Substitutions in a Minibinder Against an Anti-Sigma Regulatory Factor

The surface covered by this binder was mostly helical: a hydrophobic patch of methionine, isoleucine and leucine, set among charged side chains, most of them acidic. It belonged to the target, an anti-sigma regulatory factor from a Marinimicrobia bacterium. None of these binders was made or assayed; structures and outcomes alike were computed.

Target sequence: MVSNNFPKGTEVDLKIPMVPDMELAAAKTAEAMAEYAHFSDDEIEEIKMAIIETCINAFEHSESMDRNVYITFHVDKKKMVVQIMDKGKGFVKKDVETPDIAKKIHAEYKRGWGMQLIESLMDEVDIQSGDDGTVVSLTKFI

Starting binder, 64 residues: SRYLRELVEMITYLVGKYHKESGPKAISEEELDEVIEQIRKADLPEDIKQLGFRFINKMKRRLQ

Here is the predicted structure of the unmutated complex.
Amino acid sequence: MVSNNFPKGTEVDLKIPMVPDMELAAAKTAEAMAEYAHFSDDEIEEIKMAIIETCINAFEHSESMDRNVYITFHVDKKKMVVQIMDKGKGFVKKDVETPDIAKKIHAEYKRGWGMQLIESLMDEVDIQSGDDGTVVSLTKFI
Amino acid sequence: SRYLRELVEMITYLVGKYHKESGPKAISEEELDEVIEQIRKADLPEDIKQLGFRFINKMKRRLQ
């Protein structure tokens, strides 16, 4: 049995600007951590795809003033959790909040279909949104 | 890796195109089959296409 030095988990924090191709840095970081955690090659690609979709969605829809995405990678003996946060105005799920018709239409198309893609790639997906930002939490069990 | 981003963007675009008037409804198996056909025709390396097929077929299994 190989000893695992994740007693409380390993955490990496990454800050990337909302600029094309910066999501690939997040994907490469996840790849390194997922290899260390012994995920299969297919699982690693699934994690990378989910991160790419989540980052692109944030780049295209975030009203963040600072134009950065903040990513926390956490891995322990059971799972990898990636939290992708932006500090902009979040999107709420309900129709009762209809801020801007153009923004709502764009967000609904991306969120709806991107969410289904992400859910097929990860074991758990959680989205928490508010006026102070959005946090997407992606979990893959080992 | 550039191809992985292209695959992700293509899948997201095609899903939206085939179901553009739907809100957060589940995508249909027929729409996923059309995504597979478009991946097959795409100008992408074969290993990337196979990755796409595996992911779309996984999505189809979730619909059962």

Two binder helices formed the interface. On the first, Leu4 and Val8 lay against target Met49 and Ile52, while Arg5 paired with target Asp21 and Glu23. On the third, Phe55 covered target Met49 and Leu121, while Arg54 and Lys58 formed salt bridges with target Asp42 and Glu46, respectively.

1. Introduced together into this binder, valine 15 to phenylalanine and leucine 51 to lysine were a predicted improvement for binding. On the first helix, Val15 had touched target Trp113, and the larger ring reached target Leu117 too. On the third, Leu51 had rested on target Glu45 and Met49; lysine gave up Met49 but stayed against Glu45 and formed a salt bridge with it. Either wider hydrophobic coverage or the new charge pair could have helped. Both substitutions were kept, making this design the current lead.

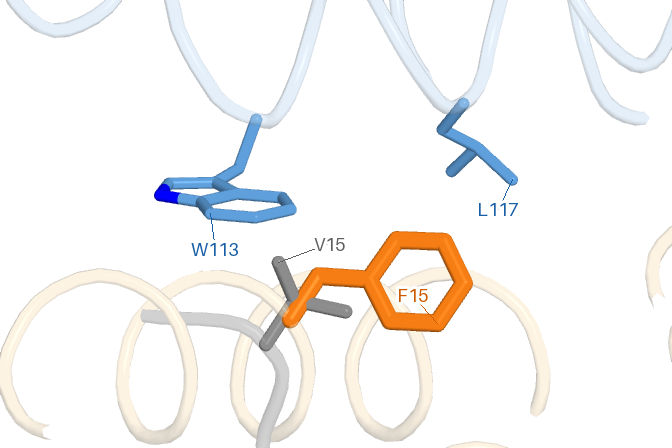
Valine 15 to phenylalanine, with the old side chain in gray, the new one in orange, and target Trp113 and Leu117 in blue. Here and below, any dashes link polar atoms that lie close in one sampled model; the text counts only contacts that most of the models share.

2. With isoleucine 11 to leucine, the binder was predicted to bind more avidly. Both side chains met target Leu117 from the first helix. Elsewhere, binder His19 traded contact with target Trp113 for a hydrogen bond to Gln116, binder Phe55 gained contact with target Glu46, and binder Arg62 lost a hydrogen bond to the backbone of target Ser120. Leucine suits helices better than isoleucine and may have seated this one more comfortably. It joined the current lead.

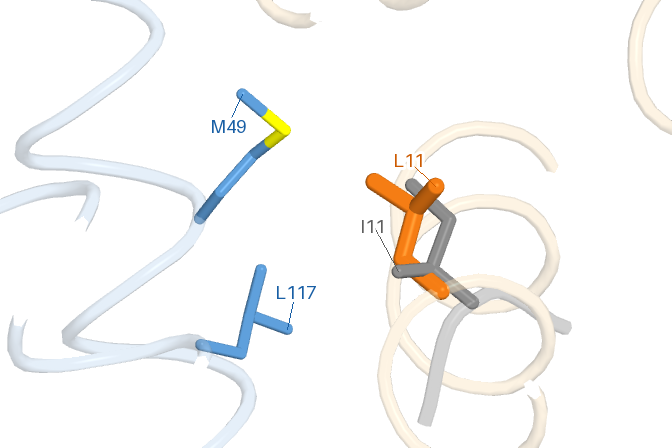
Isoleucine 11 to leucine, beside target Met49 and Leu117.

3. The modelled grip of the valine 8 to methionine variant loosened sharply. Binder Val8 had nestled among target Met49, Ile52 and Glu53, and methionine lost Glu53. Binder Phe15 and Phe55 also came away from target Gln116 and Glu46, respectively, suggesting that a long side chain at this central site disturbed the fit of both helices. Valine stayed.

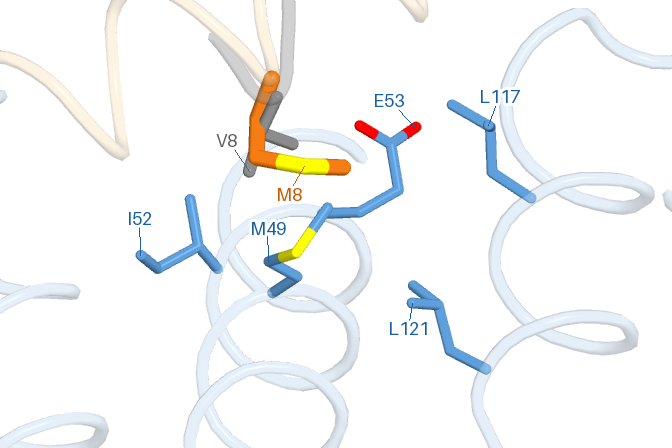
Valine 8 to methionine, among target Met49, Ile52, Glu53, Leu117 and Leu121.

4. Introduced into the current lead, lysine 51 to histidine was a setback for predicted binding. Histidine still leaned on target Glu45 and added a hydrogen bond to target Asp42, but the salt bridge disappeared. A mostly neutral ring was probably a poor replacement for a positive charge beside these acids, and lysine remained.

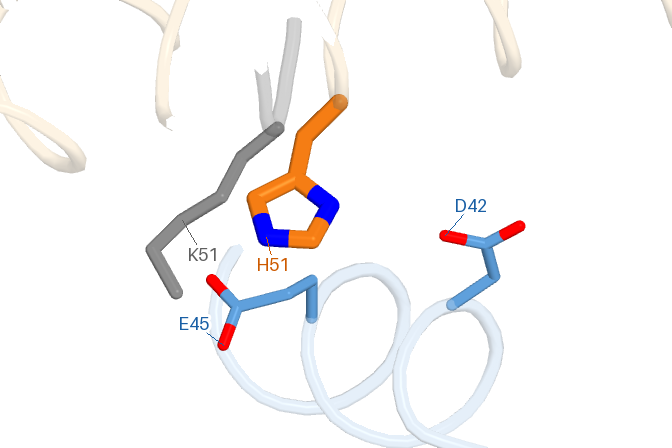
Lysine 51 to histidine, with target Asp42 and Glu45.

5. With histidine 19 to isoleucine and arginine 54 to lysine, the binder was expected to bind less avidly. On the first helix, isoleucine replaced the hydrogen bond to target Gln116 with simple packing. On the third, lysine preserved the salt bridge to target Asp42 but lacked arginine's packing against it. Either loss could have mattered, and neither substitution was kept.

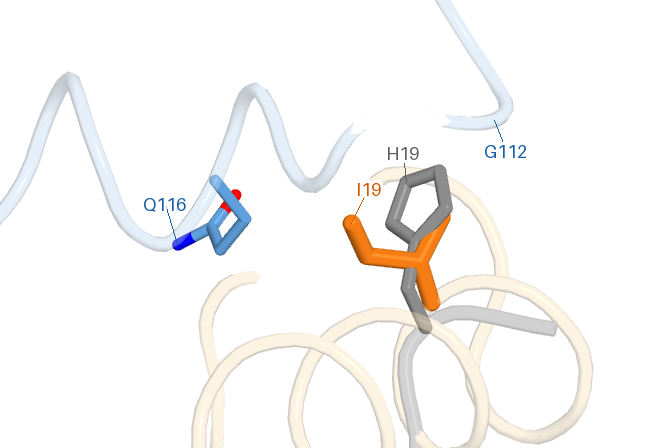
Histidine 19 to isoleucine, near target Gly112 and Gln116.

6. The computed grip of the arginine 54 to asparagine variant neither tightened nor loosened appreciably. Arginine had lain along target Asp42 and formed a salt bridge with it, whereas the short, neutral asparagine hardly reached it. That pairing apparently contributed little overall. The current lead was unchanged.

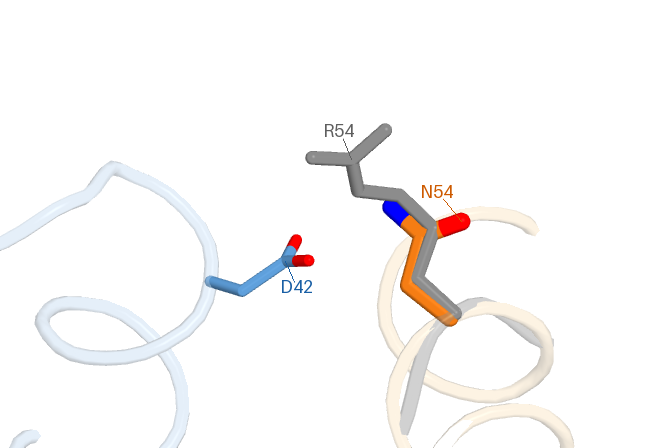
Arginine 54 to asparagine beside target Asp42, with the old binder laid onto the new pose.

7. Introduced as a pair, arginine 5 to valine and lysine 51 to arginine were a large predicted setback. Val5 touched target Glu23, Leu24 and Ile52, but forfeited the salt bridges to target Asp21 and Glu23 and the contact with Ile56. Arg51 still paired with target Glu45, yet brought its charge close to target Lys48. Lost attraction and added repulsion were both plausible causes, and a new bridge from binder Arg2 to target Glu23 did not compensate. Both substitutions were dropped.

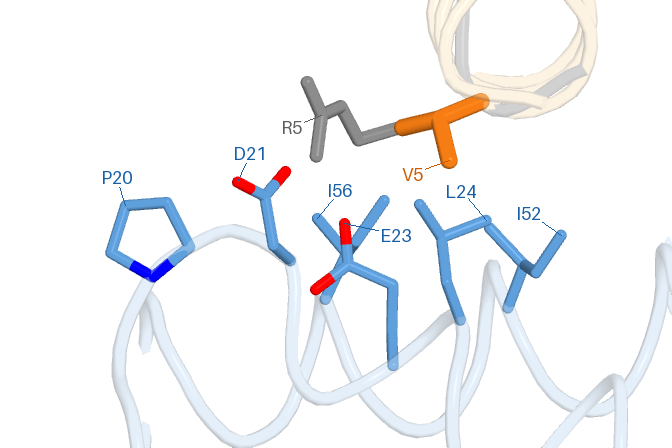
Arginine 5 to valine, with target Pro20, Asp21, Glu23, Leu24, Ile52 and Ile56.

8. With lysine 51 to leucine and arginine 54 to lysine, the binder was predicted to bind far less avidly. Leu51 regained target Met49 at the price of the salt bridge to Glu45, and Lys54 again paired with target Asp42 without packing against it. Binder Phe55 also lost touch with target Glu46 and Met49. The result fitted a preference for lysine at binder position 51, although the second substitution could have contributed. Neither went forward.

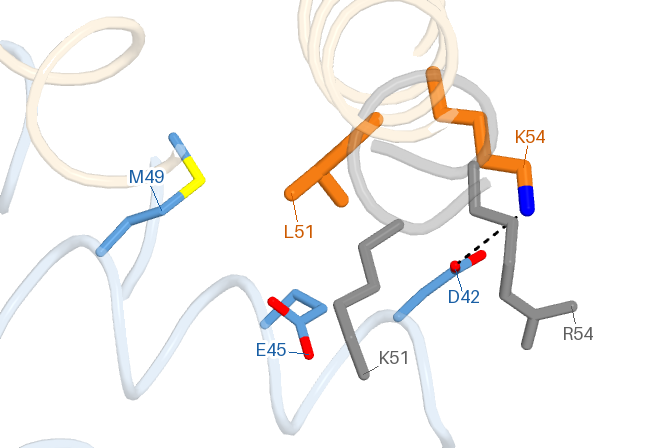
Lysine 51 to leucine and arginine 54 to lysine, with target Asp42, Glu45 and Met49.

9. The predicted grip of the variant carrying threonine 12 to arginine and isoleucine 27 to proline loosened greatly. On the first helix, Thr12 had hydrogen-bonded to target Glu53; arginine formed salt bridges with target Glu53 and Glu60 and reached Ile56. Binder position 27, in a loop, only grazed target Gln116 before and after. The binder shifted, however, and its Leu11 left target Leu117. Arginine's bulk or proline's rigidity might have displaced it, and the current lead stood.

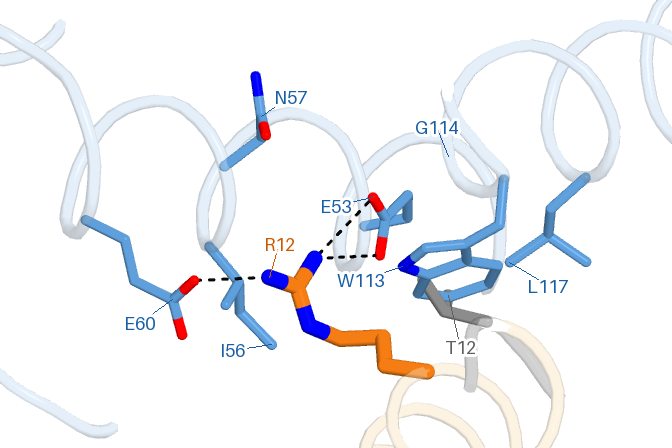
Threonine 12 to arginine, among target residues including Glu53, Ile56, Glu60 and Leu117.

10. Introduced together, valine 8 to leucine and phenylalanine 15 to valine were a major setback for computed binding. Val8 had contacted target Met49, Ile52 and Glu53, and Phe15 had covered target Gln116 and Leu117. The variant could not be placed reliably on the target, leaving no new contacts to interpret. Crowding at the first site and lost coverage at the second were only possibilities. Both substitutions were discarded.

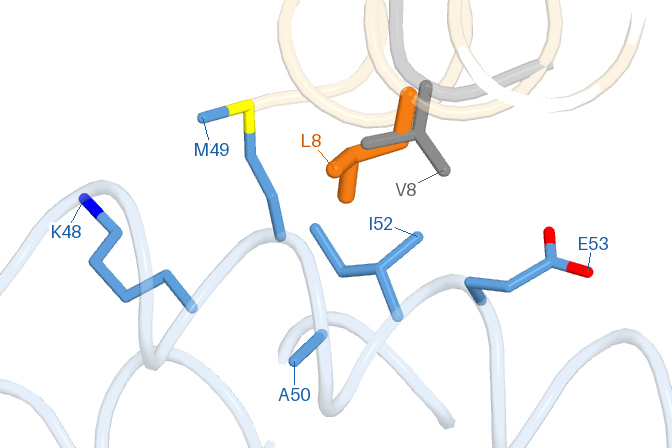
Valine 8 to leucine, with the variant laid onto the earlier design's pose beside target Lys48, Met49, Ala50, Ile52 and Glu53.

11. With threonine 12 to serine and histidine 19 to glutamate, the binder was expected to hold the target more avidly. Serine kept the hydrogen bond to target Glu53 without threonine's packing, while glutamate lost the hydrogen bond to target Gln116 and scarcely met that residue. These thinner contacts did not explain the gain, and neither substitution could be credited alone. Both entered the current lead.

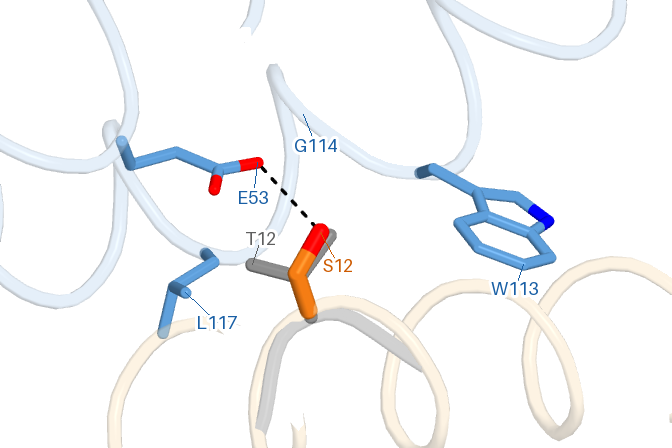
Threonine 12 to serine, with target Glu53, Trp113, Gly114 and Leu117.

12. The modelled grip of the variant with isoleucine 27 to proline and isoleucine 36 to leucine loosened. The loop residue still only brushed target Gln116, and position 36, on the binder's second helix, had no lasting target contact in either form. The backbone of binder Lys25 even gained a hydrogen bond to target Gln116, so the contacts left the decline unexplained. Both isoleucines stayed.

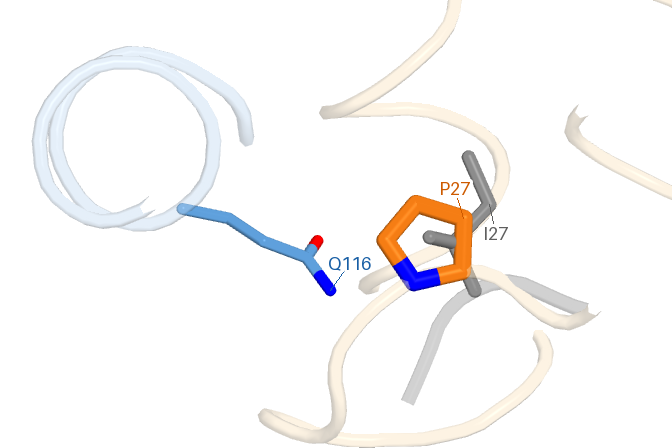
Isoleucine 27 to proline, near target Gln116.

13. Introduced side by side in the binder's loop, alanine 26 to proline and isoleucine 27 to proline were a predicted setback. Ala26 had made no steady contact; now both prolines skimmed target Gln116, as Ile27 had, and the hydrogen bond from binder Lys25 appeared again. Adjacent prolines strongly restrict a backbone, which may have strained the loop. Neither was retained.

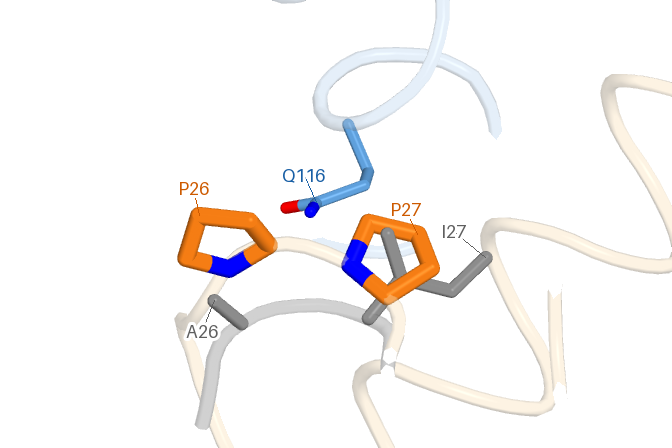
Alanine 26 to proline and isoleucine 27 to proline, with target Gln116.

14. With isoleucine 27 to proline alone, the binder was predicted to bind much less avidly. Where isoleucine had just reached target Gln116, proline settled against target Trp113, and the binder moved. Its Leu4 lost target Met49, and its Arg5 lost target Ile52 and Ile56, though its Phe15 gained target Trp113 and Gly114. This isolated proline as costly, perhaps because the altered loop drew the first helix out of position. Isoleucine was kept.

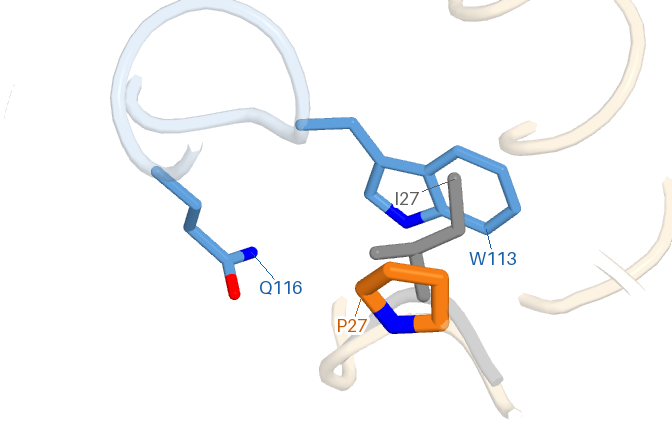
Isoleucine 27 to proline beside target Trp113 and Gln116, with the old binder laid onto the new pose.

15. The computed grip of the methionine 10 to leucine variant stayed about the same. Although on the binder's first helix, neither side chain engaged the target consistently, which probably made this conservative exchange easy to tolerate. The current lead kept methionine.

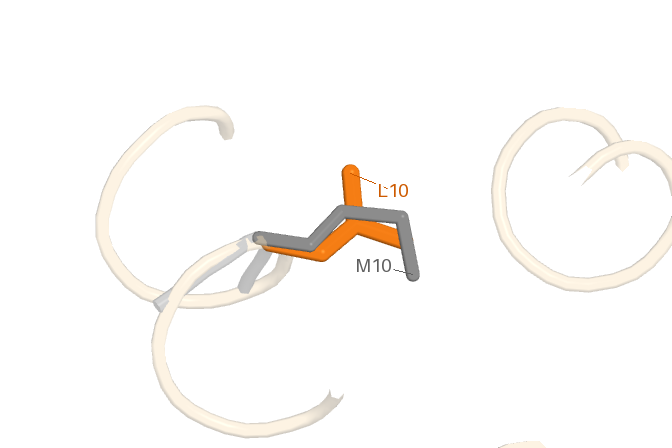
Methionine 10 to leucine, with no target residue close enough to be drawn.

16. Introduced into the current lead, lysine 51 to tyrosine was a setback for modelled binding. The ring lay against target Glu45 but could not form lysine's salt bridge, and binder Phe55 lost contact with target Met49. As with histidine, packing seemed unable to replace the charge, so lysine stayed.

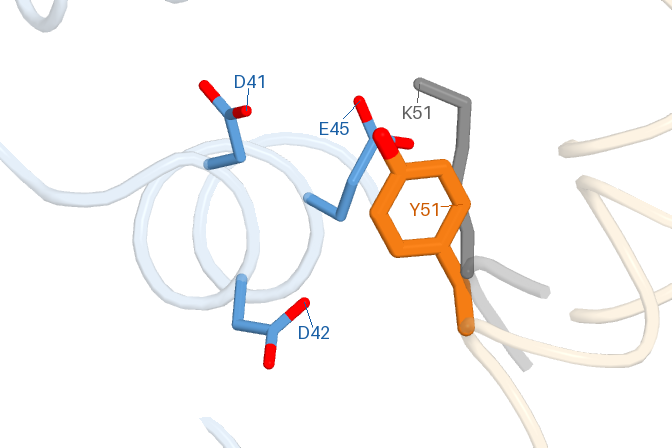
Lysine 51 to tyrosine, with target Asp41, Asp42 and Glu45.

17. With isoleucine 27 to proline and glutamine 38 to glutamate, the binder was expected to bind less avidly. The loop residue again exchanged a glancing contact with target Gln116 for packing against Trp113, while position 38, on the binder's second helix, had no stable target contact either way. Proline was the likelier cause, given its effect alone. Neither substitution was adopted.

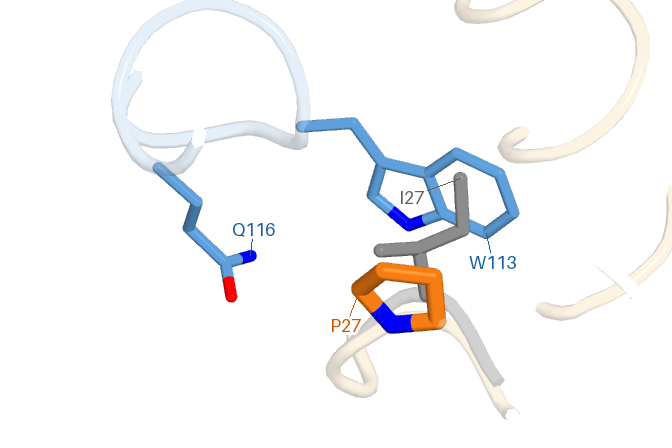
Isoleucine 27 to proline near target Trp113 and Gln116, with the old binder superimposed on the new pose.

The best design overall came from trial 11 and was predicted to bind far better than the starting binder, with a confidently modelled interface. Its new residues were Leu11, Ser12, Phe15, Glu19 and Lys51.

Final binder: SRYLRELVEMLSYLFGKYEKESGPKAISEEELDEVIEQIRKADLPEDIKQKGFRFINKMKRRLQ

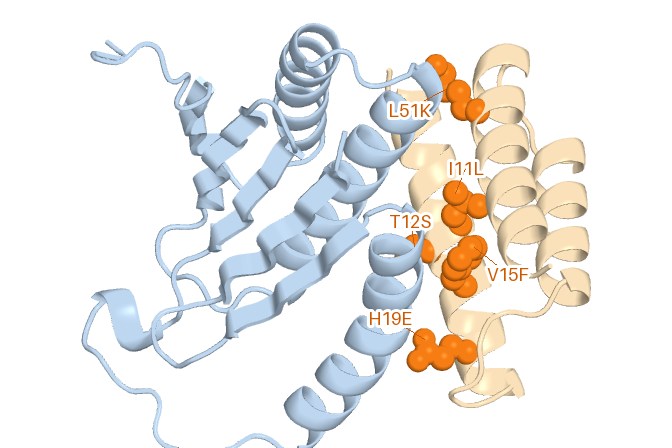
The whole final complex, with the target in pale blue, the binder in pale orange, and side chains that differ from the start as orange spheres.

The predictions favored a closely fitted hydrophobic center. Binder Leu4 and a compact Val8 covered target Met49 and Ile52, binder Leu11 and Phe15 covered target Leu117, and binder Phe55 spanned target Met49, Leu117 and Leu121. Beside them, a small hydroxyl side chain at binder position 12 suited target Glu53.

Around that center, they favored well-placed positive charges: binder Arg5 at target Glu23, and binder Lys51 at target Glu45. Binder Arg2 and Lys58 also paired with target acids, although, like Leu4 and Phe55, they were never varied. Not every salt bridge counted equally, since binder Arg54 could become asparagine with little predicted effect.

The binder substitutions to avoid were longer side chains at position 8, uncharged rings at 51 and proline at 27. Valine at 5 and arginine at 12 also looked unfavorable, though each was tried only alongside another substitution.